# Editing an antibody Fv against a DUF5776 domain from Priestia

The target, a DUF5776 domain-containing protein from Priestia (possibly one domain of it): MGTVKVLVDDLLYYNKKDWNAKVGKAKKDNVLTVVSKIKVKSAYIYELISGMYITAATKFLKFTSK

The starting Fv: VH: QVQLVQSGAEVKKPGASVKVSCKASGYTSTEQLMHWVRQAPGQRLEWMGWIEVQVGVTRYSQKFQDRVTITRDTSTTTAYMELSSLRSEDTAVYYCALYQVSSSGAGFSIWGQGTMVTVSS VL: DIVMTQSPDSLAVSLGERATINCKSSQSLYKSSMGKNFLAWYQQKPGQPPNLLIYWASNRASGVPDRFSGSGSGTDFTLTISSLQAEDVAVYYCHQFYSGTSTFGGGTKVEIK

The site consisted mostly of strands, with I49 and S50 in a loop. Initially, VH paired backbone to backbone with target V31 and packed on Y13 and M52, while VL covered V35 and formed a salt bridge with E47. All structures and outcomes here are model predictions, and experiments might show otherwise.

Numbering is sequential along each chain. Binder residues are marked VH or VL, and unmarked residues belong to the target. The incumbent is the best design so far, on which each trial was built.

## Trial 1: VH E31D and VL F38L

Carrying E to D at VH position 31 and F to L at VL position 38, the binder was predicted to bind less well than the starting design, which remained the incumbent. The shorter acid, in CDR-H1, gained a hydrogen bond to T33 but lost the one to Y13. In CDR-L1, leucine gave up the ring's packing on V35 and I49. Lost reach at either position could have been the cost.

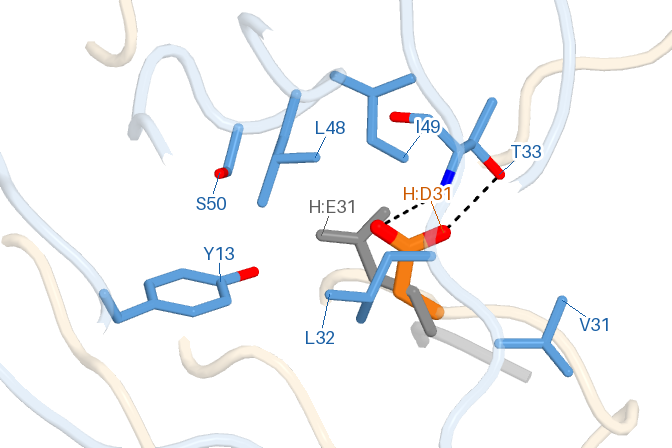
VH E31D near Y13, V31 and T33, with the old side chain gray, the new one orange and target residues blue. Here and below, any dashes link polar atoms that lie close in one sampled model; only those that persist from model to model count as bonds in the text.

## Trial 2: VH Q54L and V55I

What Q to L at VH position 54 and V to I at VH position 55 did to predicted binding was strengthen it. Leucine packed on N30, which glutamine had only grazed, and isoleucine added G24 to valine's contacts with Y13, K25 and A26. More nonpolar surface in CDR-H2 probably improved the fit, and both edits were kept.

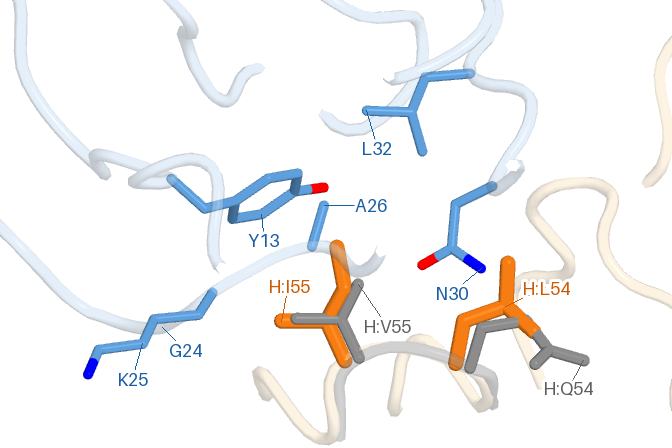
VH Q54L and V55I beside Y13, G24, K25, A26 and N30.

## Trial 3: VH T30H and VL S33D

T to H at VH position 30 with S to D at VL position 33 was predicted to enhance affinity over the incumbent. Histidine rested on V31 as threonine had. Aspartate traded serine's hydrogen bond to the V35 backbone for bonds to S36 and the K37 backbone, and also reached M1. A carboxylate suits such hydrogen-bond donors, although its share of the gain was not isolated. Both edits were carried forward.

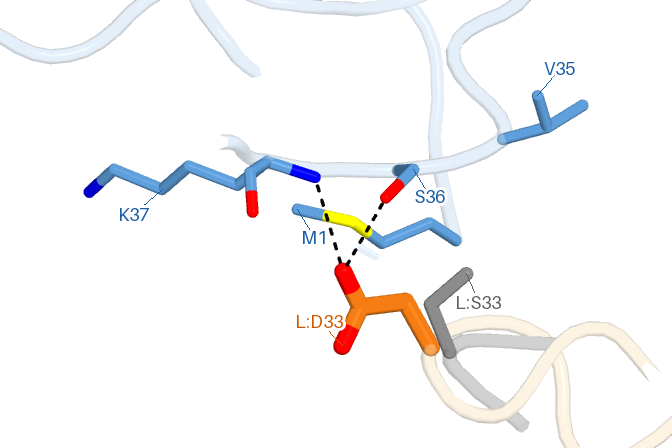
VL S33D among M1, V35, S36 and K37.

## Trial 4: VH E52I and V101E

With E to I at VH position 52 and V to E at VH position 101, the binder was likely far looser than the incumbent. Isoleucine firmed up a marginal contact with Y13. In CDR-H3, however, glutamate lost valine's packing on T33 and I49 and found no charged partner, plausibly a poor exchange in this setting. The pair was set aside.

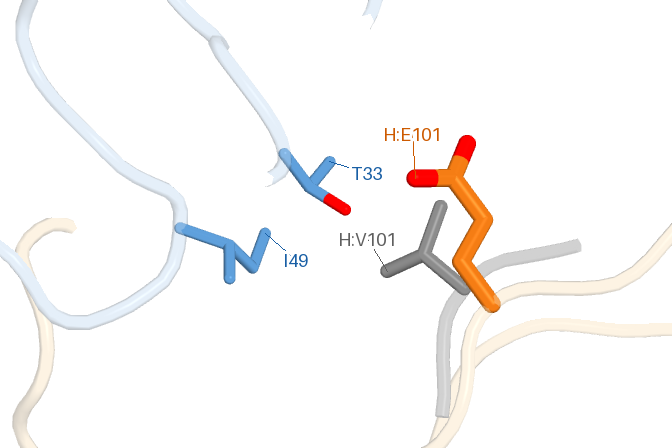
VH V101E near T33 and I49.

## Trial 5: VH S29T and V57L

Carrying S to T at VH position 29 and V to L at VH position 57, the binder had impaired predicted binding, so the incumbent stood. Threonine preserved the backbone bond to V31. Leucine kept V23 but exchanged Y13 for M52, while VH R59 lost M52 and VH I55 lost G24. The longer side chain may have disturbed its neighbors.

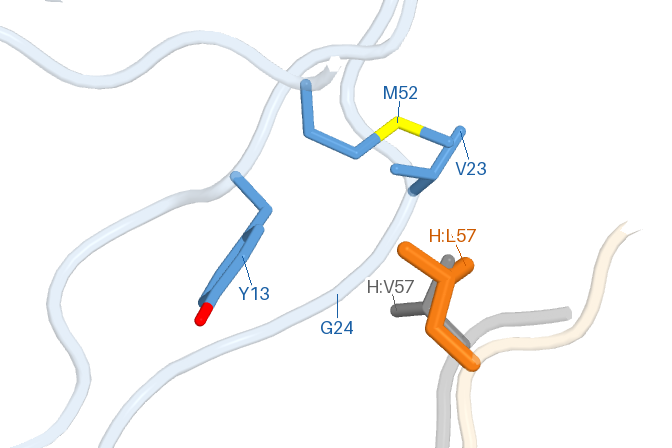
VH V57L among Y13, V23, G24 and M52.

## Trial 6: VH L54V and VL G100R

What L to V at VH position 54 and G to R at VL position 100 did was weaken modelled binding greatly. Valine packed on N30 and L32. Where glycine in CDR-L3 had skimmed S50 and G51, arginine formed a salt bridge with E47 and bonded to the L48 and I49 backbone. But the pose shifted, and VH S29 lost its backbone bond to V31. Accommodating arginine may have cost more than it returned. Neither edit was kept.

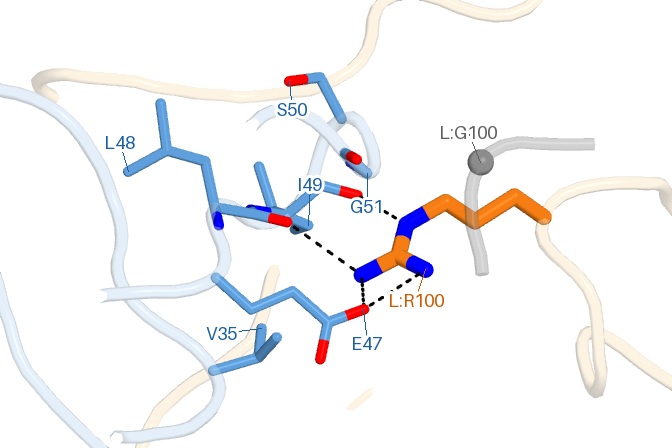
VL G100R beside E47, L48, I49, S50 and G51.

## Trial 7: VL F38Y and G100A

F to Y at VL position 38 with G to A at VL position 100 was predicted to reduce affinity sharply, and the incumbent held. Tyrosine lost I49 and scarcely met V35, suggesting that a hydroxyl fitted this nonpolar patch badly. Alanine added no contact, and may have restricted a loop that relied on glycine's flexibility.

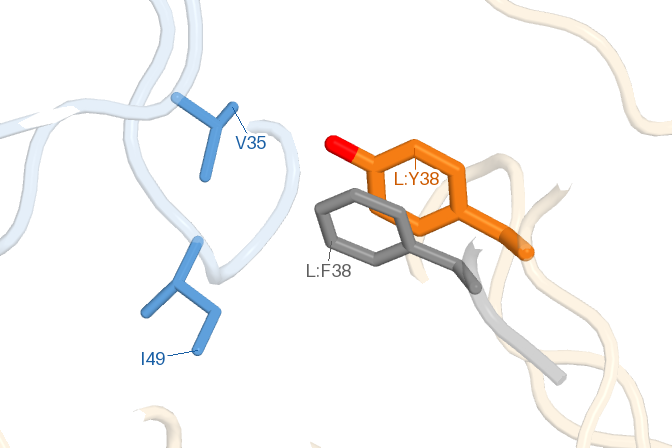
VL F38Y near V35 and I49.

## Trial 8: VH V57L and VL D33Y

With V to L at VH position 57 and D to Y at VL position 33, the binder was likely looser than the incumbent. Tyrosine lay along V34 to K37 but gave up aspartate's hydrogen bonds. Leucine again swapped Y13 for M52, and VH I55 came away from G24, K25 and A26. Either change could explain the decline, and both were dropped.

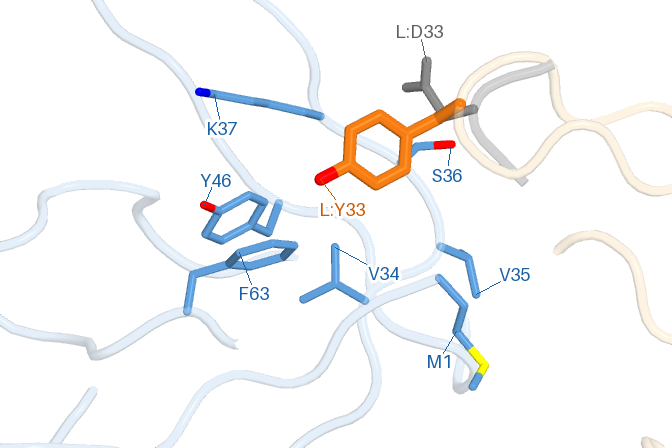
VL D33Y along V34, V35, S36 and K37.

## Trial 9: VH W50L, E52I and V101E

Carrying three VH edits, W to L at position 50, E to I at position 52 and V to E at position 101, the binder had improved predicted binding and became the incumbent. Leucine relinquished tryptophan's contacts with S50 and M52, and isoleucine took them over while also packing on Y13. Glutamate now lay against T3 and formed a salt bridge with K66, and VH Y99 gained a hydrogen bond to T33.

Only the edit at VH position 50 separated this design from that of trial 4. Removing the bulky ring apparently let the other two side chains find their partners, so a residue without steady contacts of its own could still shape the interface.

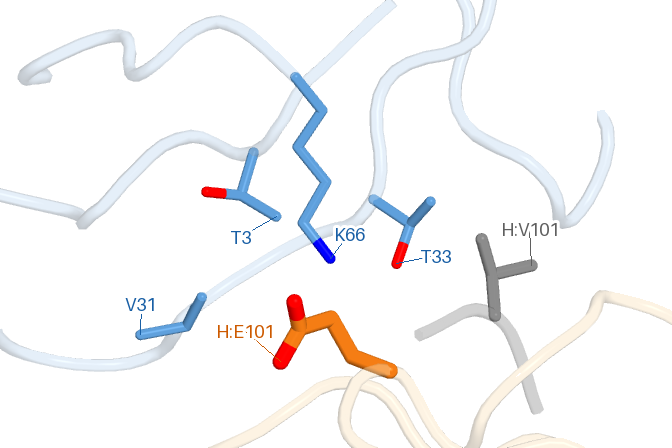
VH V101E near T3, T33 and K66, with the old binder laid onto the new pose.

## Trial 10: VH E101T and VL G100R

What E to T at VH position 101 and G to R at VL position 100 did to computed binding was weaken it. Threonine bonded to T33 and packed on I49, but forfeited the K66 salt bridge. Arginine again reached E47, while VH I52 lost Y13. The new ion pair seemingly did not repay these losses, and the incumbent remained.

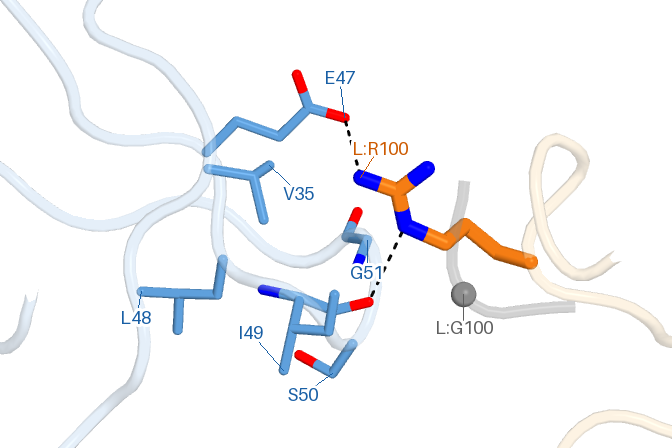
VL G100R near E47, I49, S50 and G51.

## Trial 11: VL D33S and S99R

D to S at VL position 33 with S to R at VL position 99 was predicted to lower affinity, and was not retained. Serine returned to the V35 backbone, surrendering the bonds to S36 and K37. Arginine stayed as peripheral to E47 and the loop as the serine it replaced. The result was consistent with aspartate having helped in trial 3.

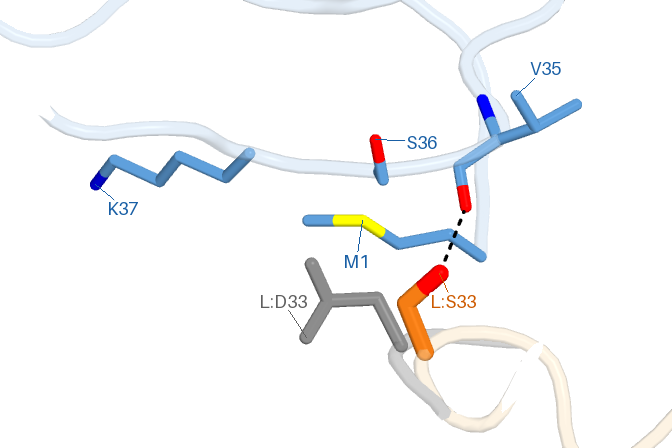
VL D33S among M1, V35, S36 and K37.

## Trial 12: VH Y99F and VL G100D

With Y to F at VH position 99 and G to D at VL position 100, the binder was likely much looser than the incumbent, which stayed. Phenylalanine still packed on I49 but lacked the hydroxyl that had bonded to T33. Aspartate gained no partner and may have been repelled by nearby E47.

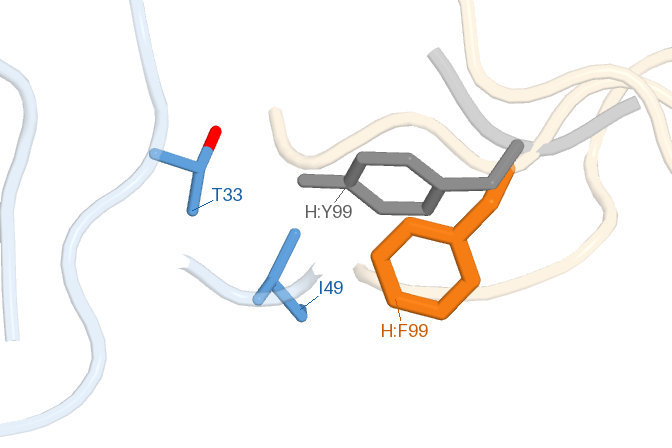
VH Y99F beside T33 and I49.

## Trial 13: VH S29A, E31F and Y99M

Carrying S to A at position 29, E to F at position 31 and Y to M at position 99, all in VH, the binder was severely impaired in predicted binding. Both edited CDR-H1 residues lost their backbone bonds to V31, and methionine kept I49 but not T33. Side-chain changes can evidently undo backbone pairing, perhaps here because phenylalanine did not fit. All three were discarded.

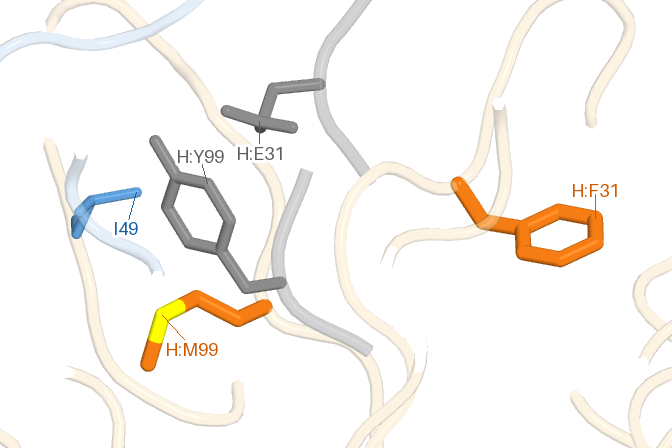
VH E31F and Y99M with target I49, the old binder laid onto the new pose.

## Trial 14: VH H30T and L54Q

What H to T at VH position 30 and L to Q at VH position 54 did was weaken predicted binding, leaving the incumbent in place. Threonine still packed on V31, whereas glutamine let go of N30. Together with trial 2, this suggested that leucine's packing was useful, though histidine may also have contributed.

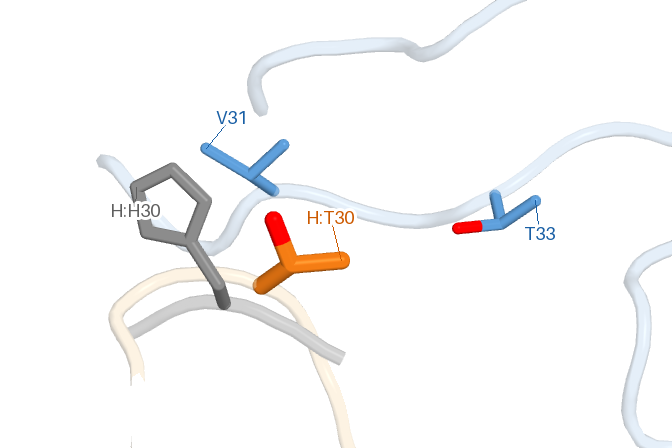
VH H30T near V31 and T33.

## Trial 15: VH I52L and VL K31I

I to L at VH position 52 with K to I at VL position 31 was predicted to reduce affinity greatly, and neither edit was kept. Leucine, branched farther from the backbone, held Y13 but lost S50 and M52. Isoleucine in VL abolished the E47 salt bridge and only brushed V35. Shape and charge may both have mattered.

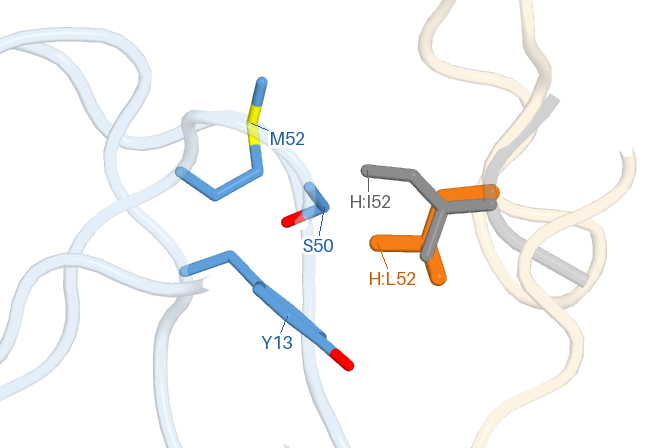
VH I52L beside Y13, S50 and M52.

## The final design

The best design came from trial 9 and combined VH T30H, W50L, E52I, Q54L, V55I and V101E with VL S33D. It was predicted to bind far better than the start, with a confidently modelled interface.

Its sequence: VH: QVQLVQSGAEVKKPGASVKVSCKASGYTSHEQLMHWVRQAPGQRLEWMGLIIVLIGVTRYSQKFQDRVTITRDTSTTTAYMELSSLRSEDTAVYYCALYQESSSGAGFSIWGQGTMVTVSS VL: DIVMTQSPDSLAVSLGERATINCKSSQSLYKSDMGKNFLAWYQQKPGQPPNLLIYWASNRASGVPDRFSGSGSGTDFTLTISSLQAEDVAVYYCHQFYSGTSTFGGGTKVEIK

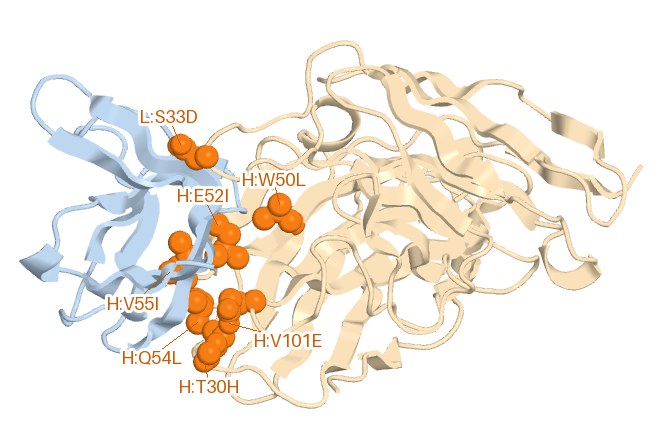
The final complex, with the target pale blue, the binder pale orange and side chains that differ from the start as orange spheres.

## What the target wants from a binder

The predictions favored backbone pairing of VH S29 and E31 with target V31, flanked by aliphatic packing in CDR-H2. That meant VH I52 on Y13, S50 and M52, VH L54 on N30, VH I55 on Y13, K25 and A26, and a compact VH V57 on V23. Glutamate at VH position 101, paired with K66, was favored alongside VH I52 only once leucine had replaced VH W50. Elsewhere, the preferred designs offered the hydroxyl of VH Y99 to T33, VL K31 to E47, VL D33 to S36 and the K37 backbone, and the nonpolar ring of VL F38 to V35.

The predictions disfavored designs that lengthened VH V57, altered VL F38, removed those polar partners or replaced VL G100, even with an arginine that made a salt bridge. Because edits always came in groups, most of these single-position preferences remain inferences.